The target is a YbaB/EbfC family nucleoid-associated protein from Stackebrandtia: MDQQESTEAARARFAAKLREVEDDLAMLRGARERMVAAGVVAQRQLDETTGTLISRTSEDGTATVVCNGLGKVQRVTLDETVYNKLGEQEVCDAVKQARQLARETARRHHATSGSGHAARR

The starting binder is a nanobody: QVQLVESGGGLVQAGGSLRLSCGASGTTISGYYLGWYRQASGKQRELVASIQPDGTPNYADSVKGRFTISRDNAKNTVYLQMNSLKPEDTAVYYCKAINQEYYNTRPYWGQGTQVTVSS

Folding the sequences together gives this model.
């Protein structure tokens, strides 16, 4: 009769399922480890980008804007020694120009620095 | 500390040429915005030409085509080549430098050099 085969077959199916579960857990652990490692690399790149400071001065020398690698303005400085009598619009235009120059520089810096990071070993 | 020294000024006849030099000490100018400014008697100081750290120049409309700004980072010097000079170019010419690094954006000025253009 097949009862002994049937019992042995049930045990084999259970053992196969257990191995399948163990294999799935190992695969999920590996995937989680890879995602954590990728997150560490991404956070390091973000920290490097936001920690990088870039400044640019307007062509007329009136305004200097400091931004980070994402282009977020951190400081604006005006040189009042030469341009104290500039109108409000002229000062505003200088700040906008300096900001645009700083952001353009940050974009180029980000494009060159954001690739090629090797995984740490 | 940082010092800028202009040279090359003098008396020249209209239509002539001069080359101004601004030598820097106490720093390396490669990361600086550099500019030439001038001040005629009784007038405000005005931009003549500027050059960014990447070498991109800018000129006042009154000097475009006649003046050329350049930088030589190896000699730590910025130049202003002035051609086709006119009497209205008569002024004291000043060199300006602004560090393009975050923590030091203080502008530095030279002492000036006189340029006089006679008709």
């Amino acid at each position: 009769m097949d009862q002994q085969e049937s019992t042995e077959a049930a045990r084999a199916r259970f053992a196969a399922k257990l191995r399948e579960v163990e294999d799935d857990l190992a695969m999920l652990r590996g995937a989680r480890e890879r995602m954590v490692a990728a997150g560490v690399v991404a956070q390091r790149q973000l920290d490097e980008t936001t920690g990088t400071l870039i400044s640019r001065t307007s062509e007329d020398g009136t305004a200097t804007v400091v931004c980070n690698g994402l282009g977020k303005v951190q400081r604006v400085t005006l040189d009042e020694t030469v341009y104290n009598k500039l109108g409000e619009q002229e000062v505003c235009d200088a700040v906008k120009q300096a900001r645009q120059l700083a952001r353009e520089t940050a974009r180029r810096h980000h494009a060159t620095s954001g690739s090629g990071h090797a995984a740490r070993r | 500390q940082v010092q800028l020294v202009e040279s090359g000024g003098g008396l020249v006849q209209a239509g002539g040429s001069l080359r101004l030099s601004c030598g820097a000490s106490g720093t390396t100018i490669s990361g600086y915005y550099l500019g030439w400014y001038r001040q005629a008697s009784g007038k405000q100081r005005e931009l003549v030409a500027s050059i960014q750290p990447d070498g991109t120049p800018n000129y006042a409309d009154s000097v475009k085509g006649r003046f050329t700004i350049s930088r030589d980072n190896a000699k730590n010097t910025v130049y202003l080549q002035m051609n086709s000079l006119k009497p209205e170019d008569t002024a004291v010419y000043y060199c300006k430098a602004i560090n393009q690094e975050y923590y030091n954006t203080r502008p530095y000025w030279g002492q000036g050099t006189q340029v006089t253009v006679s008709s």

The site is mainly a face of target strands, including L53 to T57, and the acidic loop that follows, S58 to G61. Residues are numbered sequentially along each chain, not by an antibody scheme. Every structure and every effect on binding here comes from computation, not measurement.

## Position 33 in CDR1

Binder Y33 lies against target T57, E59 and G61, and hydrogen bonds to the backbone of the last two. What does the larger ring of Y33W do here?

The mutant is predicted to bind better and becomes the best design so far. W33 still rests on target T57 and G61 but now bonds to the backbone of S58, while binder P107 eases away from target D79. The indole probably suits this loop because it offers both a broad face and a hydrogen bond donor.

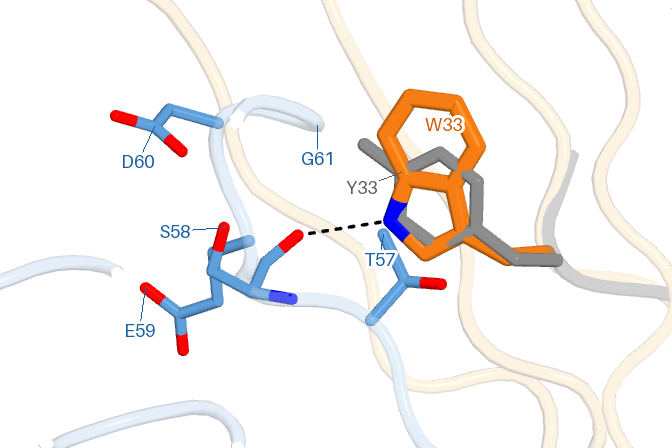
Y33W, with the old side chain in gray, the new one in orange and target residues T57 to G61 in blue. Dashes in these pictures mark polar contacts in a single prediction; the text follows the consensus of the predictions, so the two can differ.

## Position 58 in CDR2

Binder N58 packs against target E59. Does the aromatic ring of N58F make a difference?

The mutation is predicted to be harmless but brings no gain, so it is set aside. F58 leans on the same glutamate and finds no new partner, which may explain why so little changes.

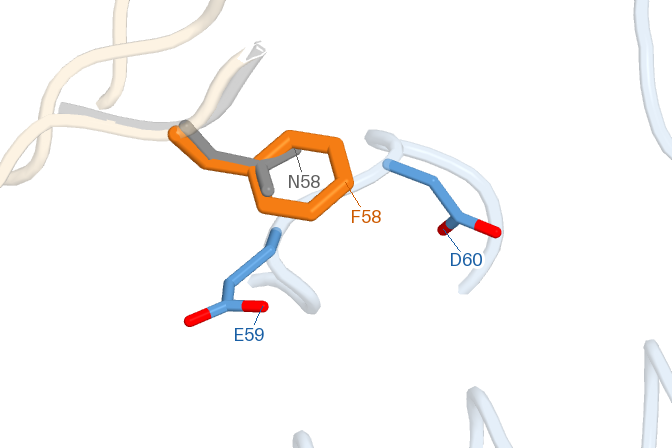
N58F beside target E59 and D60.

## Positions 98, 100 and 107

Binder I98 grazes target T57, G61 and T64, and P107 grazes D79. Binder Q100 packs on target R56, bonds to S55 and R56 through its backbone, and bonds to T57 through its side chain. How does I98N/Q100L/P107N fare?

It is predicted to bind far worse, with no reliable pose, and is dropped. Leucine cannot make the glutamine's side-chain hydrogen bonds, a plausible cause, though either asparagine could also contribute.

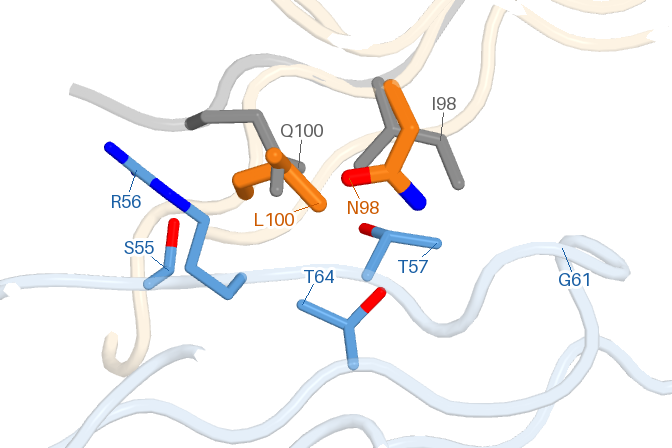
Q100L and I98N laid onto the earlier design's pose, near target S55, R56, T57, G61 and T64.

## Positions 58, 101 and 104

Binder N58 sits on target E59, while in CDR3, E101 only brushes target S55 and N104 brushes R75. What happens with N58F/E101N/N104D?

By the model, this mutant is more likely to bind, and all three mutations are carried forward. F58 stays on target E59, the backbone of N101 bonds to S55, and binder Y102 now packs on target V66. D104 has no steady partner, so a salt bridge to target R75 is not the evident explanation. Since N58F alone changed little, the gain probably involves a better seated CDR3.

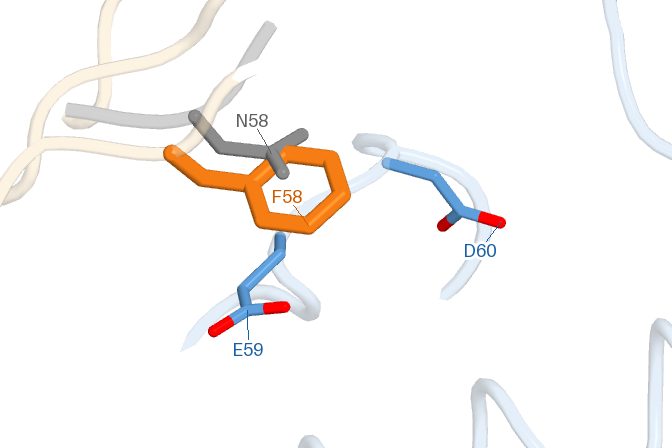
N58F with target E59 and D60.

## Positions 100 and 105

Binder Q100 packs on target R56 and hydrogen bonds to S55 and T57, while binder T105 rests on target T64. Can Q100V/T105Q serve in their place?

The pair is predicted to be very harmful and is not kept. The model cannot place the binder with confidence. Valine, like leucine before it, lacks the amide that engages target T57, but a long glutamine at 105 may also fit poorly against the strands.

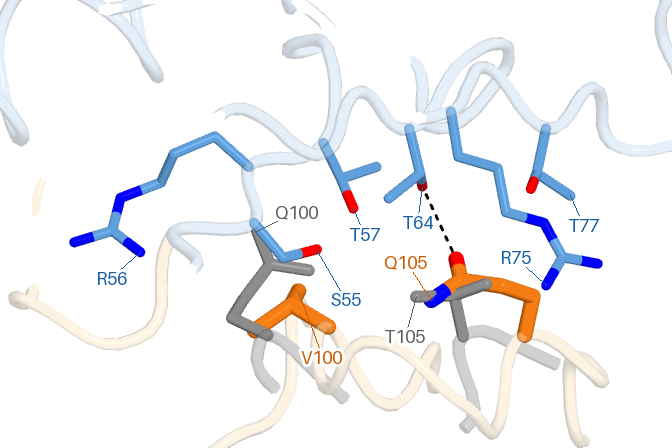
Q100V/T105Q near target S55, R56, T57, T64, R75 and T77.

## Positions 102 and 103

Binder Y102 packs on target L53 and V66, with a backbone hydrogen bond to R75. Its neighbor Y103 has no lasting contact. What comes of Y102R/Y103W?

The mutant is predicted to bind better and takes over as the best design so far. R102 touches the target only lightly, while W103 assumes the backbone bond to target R75 and spreads across L53, V66, Q74 and R75. Binder N101 gains bonds to target R56 and the backbone of S55, and binder T105 gains one to T77, though Q100 loses its backbone bond to target S55. The loop seems to rearrange so that a wide ring covers the nonpolar patch, but this mutant cannot separate the two mutations.

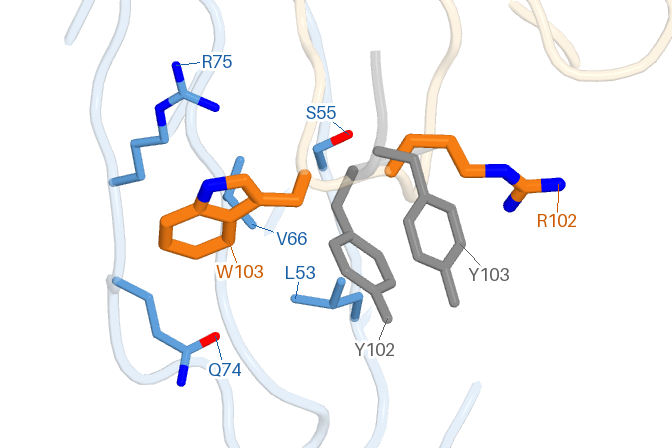
Y102R/Y103W among target L53, S55, V66, Q74 and R75.

## Positions 33, 50 and 98

Binder W33 covers target T57 and G61 and bonds to the backbone of S58. Binder S50 bonds to the backbone of target E59, and I98 skims T57, G61 and T64. How does W33F/S50Y/I98R compare?

The model finds it much less likely to bind and gives no dependable pose, so it is discarded. Phenylalanine lacks the hydrogen bond donor that both tyrosine and tryptophan offer at 33. The bulkier residues at 50 and 98 may also crowd the target's loop.

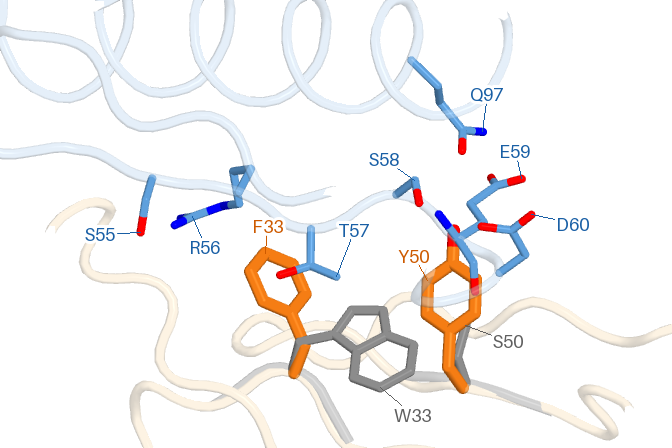
W33F and S50Y laid onto the earlier design's pose, near target S55 to D60.

## Positions 52 and 99

Binder Q52, in CDR2, hydrogen bonds to the backbone of target T57, and binder N99 just reaches target S55. What is the effect of Q52W/N99A?

This mutant is predicted to bind far worse and is left behind. W52 keeps the bond and adds packing on target E59 and L101, while A99 still grazes S55. Binder P107 settles on target D79, and binder N101 loses its bond to target R56. That loss may matter, but the contacts do not readily explain so large a drop.

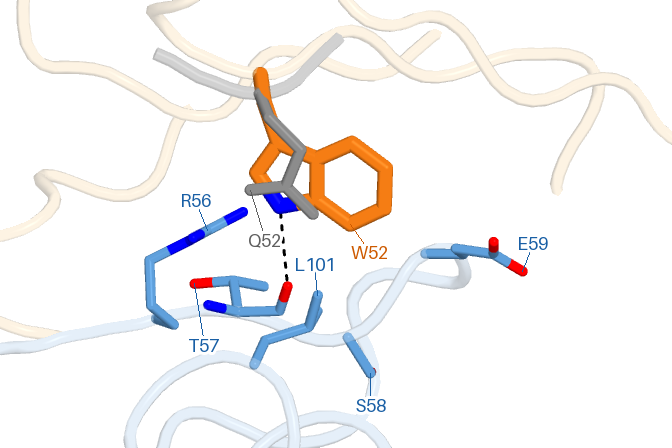
Q52W with target R56, T57, S58, E59 and L101.

## Position 107 in CDR3

Binder P107 makes only glancing contact with target D79. Does P107G matter?

It does: the mutation is predicted to be very harmful, and proline stays. G107 has no steady target contact, and binder K96 loses its hydrogen bond to the backbone of target G61. Proline restricts the backbone while glycine frees it, so P107 probably helps hold CDR3 in shape. That would also fit the earlier mutant containing P107N.

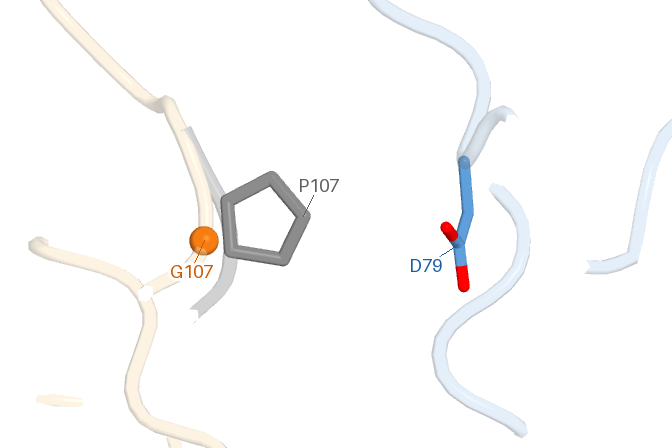
P107G beside target D79.

## Positions 98, 104 and 105

Binder I98 lightly touches target T57, G61 and T64, and D104 lightly touches R75. Binder T105 packs on target T64 and bonds to T77. Where does I98T/D104G/T105I lead?

The mutant is predicted to bind much worse, has no trustworthy pose and is dropped. Isoleucine lacks the hydroxyl of T105, glycine may loosen the loop, and threonine at 98 offers less nonpolar bulk. Any of these could be responsible.

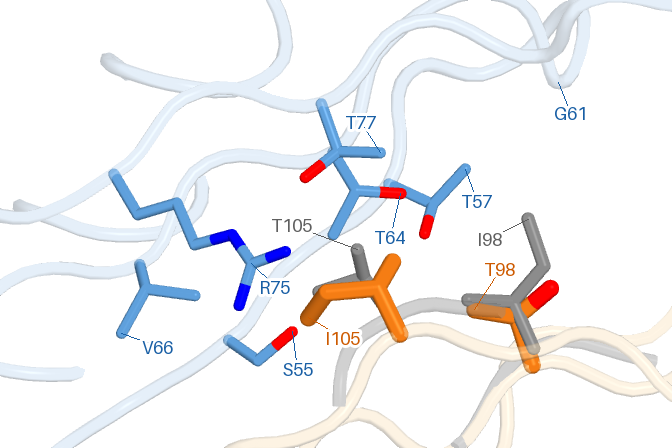
T105I and I98T near target T57, G61, T64, R75 and T77.

## Positions 50, 58 and 104

Binder S50 bonds to the backbone of target E59, F58 packs against that same residue, and D104 brushes target R75. What do the modest swaps of S50T/F58L/D104S do?

By the model, they leave the binder far less likely to bind, and none is kept. T50 retains the bond, L58 packs on target E59 and D60, and S104 still brushes R75. Binder K96 again loses its bond to target G61, hinting at a small shift against the loop, but the contacts do not show which mutation is to blame.

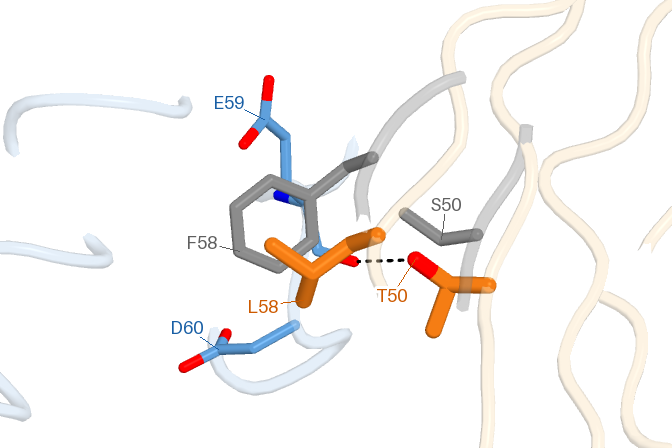
F58L and S50T beside target E59 and D60.

## Positions 50 and 96

Binder K96 forms a salt bridge with target D79 and bonds to the backbone of G61, while binder S50 bonds to the backbone of target E59. How do the smaller side chains of S50A/K96S perform?

They are predicted to be very harmful together, and the best design so far stands. No convincing pose emerges. Alanine has no hydroxyl, and serine has neither the reach nor the charge of lysine, so the mutant probably gives up polar anchors at both positions.

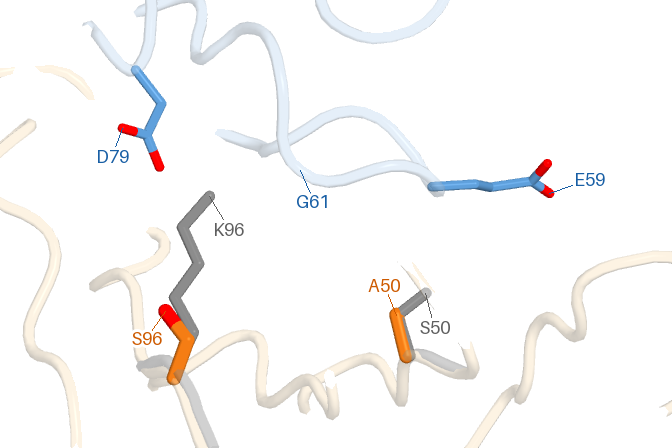
K96S and S50A laid onto the earlier design's pose, with target E59, G61 and D79.

## Positions 58, 96 and 103

Binder F58 rests on target E59, K96 engages target G61 and D79, and W103 covers target L53, V66, Q74 and R75. What follows from F58L/K96T/W103A?

Predicted binding is far worse, the placement is uncertain, and the mutant is set aside. Losing the lysine's charge and the tryptophan's broad surface could each be costly, and a share for F58L cannot be excluded.

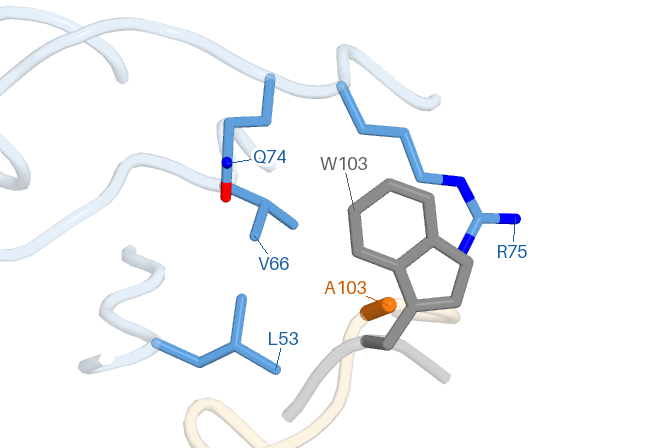
W103A laid onto the earlier design's pose, facing target L53, V66, Q74 and R75.

## Positions 58, 96 and 98

Binder F58 lies against target E59, K96 pairs with target D79 and bonds to G61, and I98 grazes target T57, G61 and T64. F58R/K96W/I98L moves a positive charge from 96 to 58; what is the result?

The model rates this mutant much less likely to bind and settles on no firm pose, so it is not kept. Arginine could in principle pair with target E59, but any benefit seems outweighed. The bulky, uncharged residue replacing K96 is a likely suspect, though it is not tested alone.

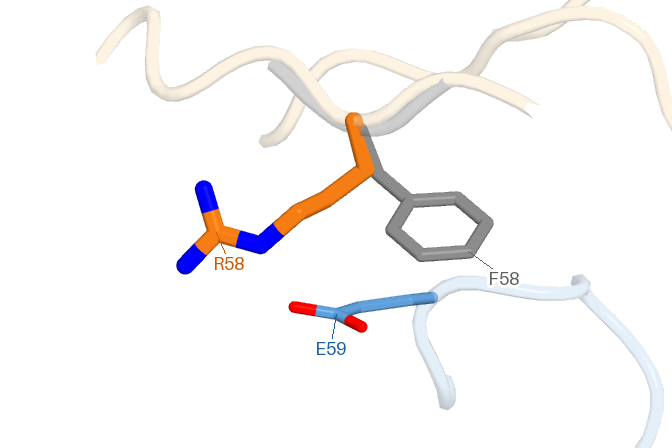
F58R laid onto the earlier design's pose, next to target E59.

## Position 103 in CDR3

Binder W103 spans target L53, V66, Q74 and R75, and its backbone bonds to R75. With R102 still in place, what does W103Y do?

The mutant is predicted to bind worse, so tryptophan stays. Y103 keeps target L53 and R75, including the backbone bond, but no longer packs on V66 or Q74. Binder N101 also loses its bond to the backbone of target S55. This single mutation isolates a contribution from W103, probably because its larger ring covers more of the patch.

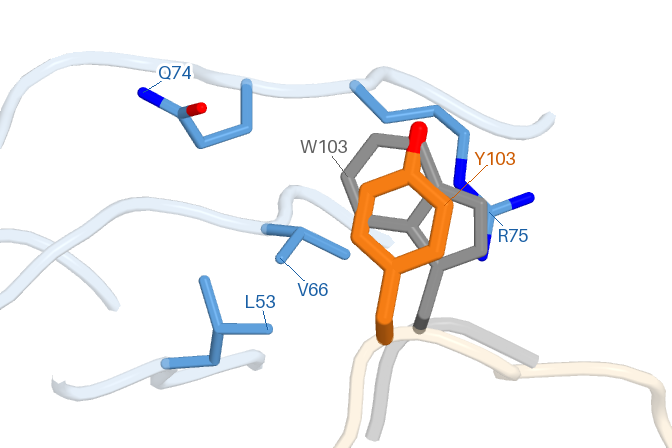
W103Y against target L53, V66, Q74 and R75.

## Positions 33 and 96

Binder W33 packs on target T57 and G61 and bonds to the backbone of S58, while K96 holds target G61 and D79. How does the interface respond to W33N/K96E?

The pair is predicted to be very harmful and is discarded. The binder adopts a different pose, with N33 packing on target L53 and bonding to the backbone of G51, and E96 bonding to S55. In the earlier pose, glutamate would face the like charge of target D79 and asparagine would cover less of the loop, which may explain the move.

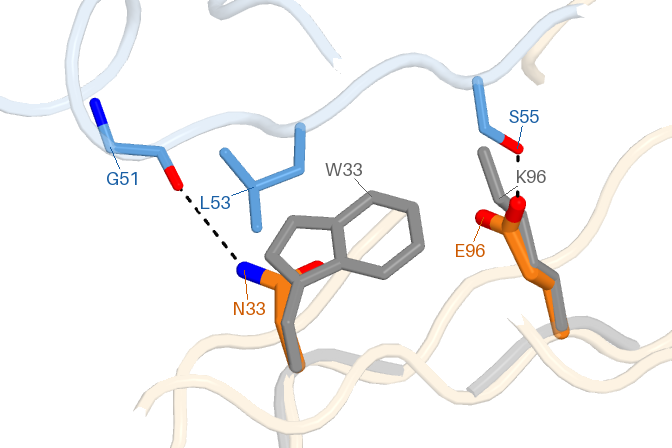
W33N/K96E with the old binder laid onto the new pose, near target G51, L53 and S55.

## The resulting design

The best design overall carries Y33W/N58F/E101N/Y102R/Y103W/N104D: QVQLVESGGGLVQAGGSLRLSCGASGTTISGYWLGWYRQASGKQRELVASIQPDGTPFYADSVKGRFTISRDNAKNTVYLQMNSLKPEDTAVYYCKAINQNRWDTRPYWGQGTQVTVSS

It is predicted to bind far better than the starting nanobody, and the model is moderately confident of its interface.

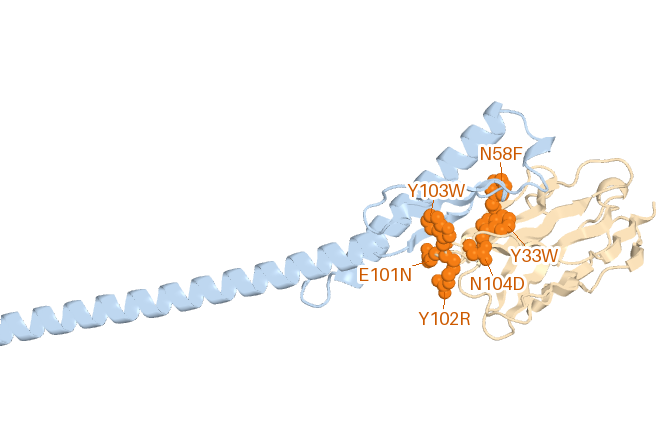
The whole final complex, with the target in pale blue, the binder in pale orange and side chains that differ from the start as orange spheres.

## What this target wants

The predictions favor tryptophan at two binder positions: 33, against the target's T57 to G61 stretch, and 103, over the patch around L53 and V66. Tyrosine does less well at each. Single mutations also support proline at 107, despite its minimal contact, while 58 accepts asparagine or phenylalanine.

The modelled interface otherwise relies on polar partners, though the evidence comes from combined mutations. It favors a lysine at binder 96 for target D79 and G61, amides at 52, 100 and 101 for target S55 to T57, serine at 50 for the backbone of target E59, and threonine at 105 for target T64 and T77. Binder framework residues Y37 and L47 meet target D60, and Q44 meets target K85.

The predictions argue against removing or reversing the charge at binder 96, putting nonpolar side chains at 100, shrinking the tryptophans or loosening CDR3 with glycine at 107. They also counsel care at lightly touching positions such as 98, where every mutant with a replacement is predicted to bind far worse.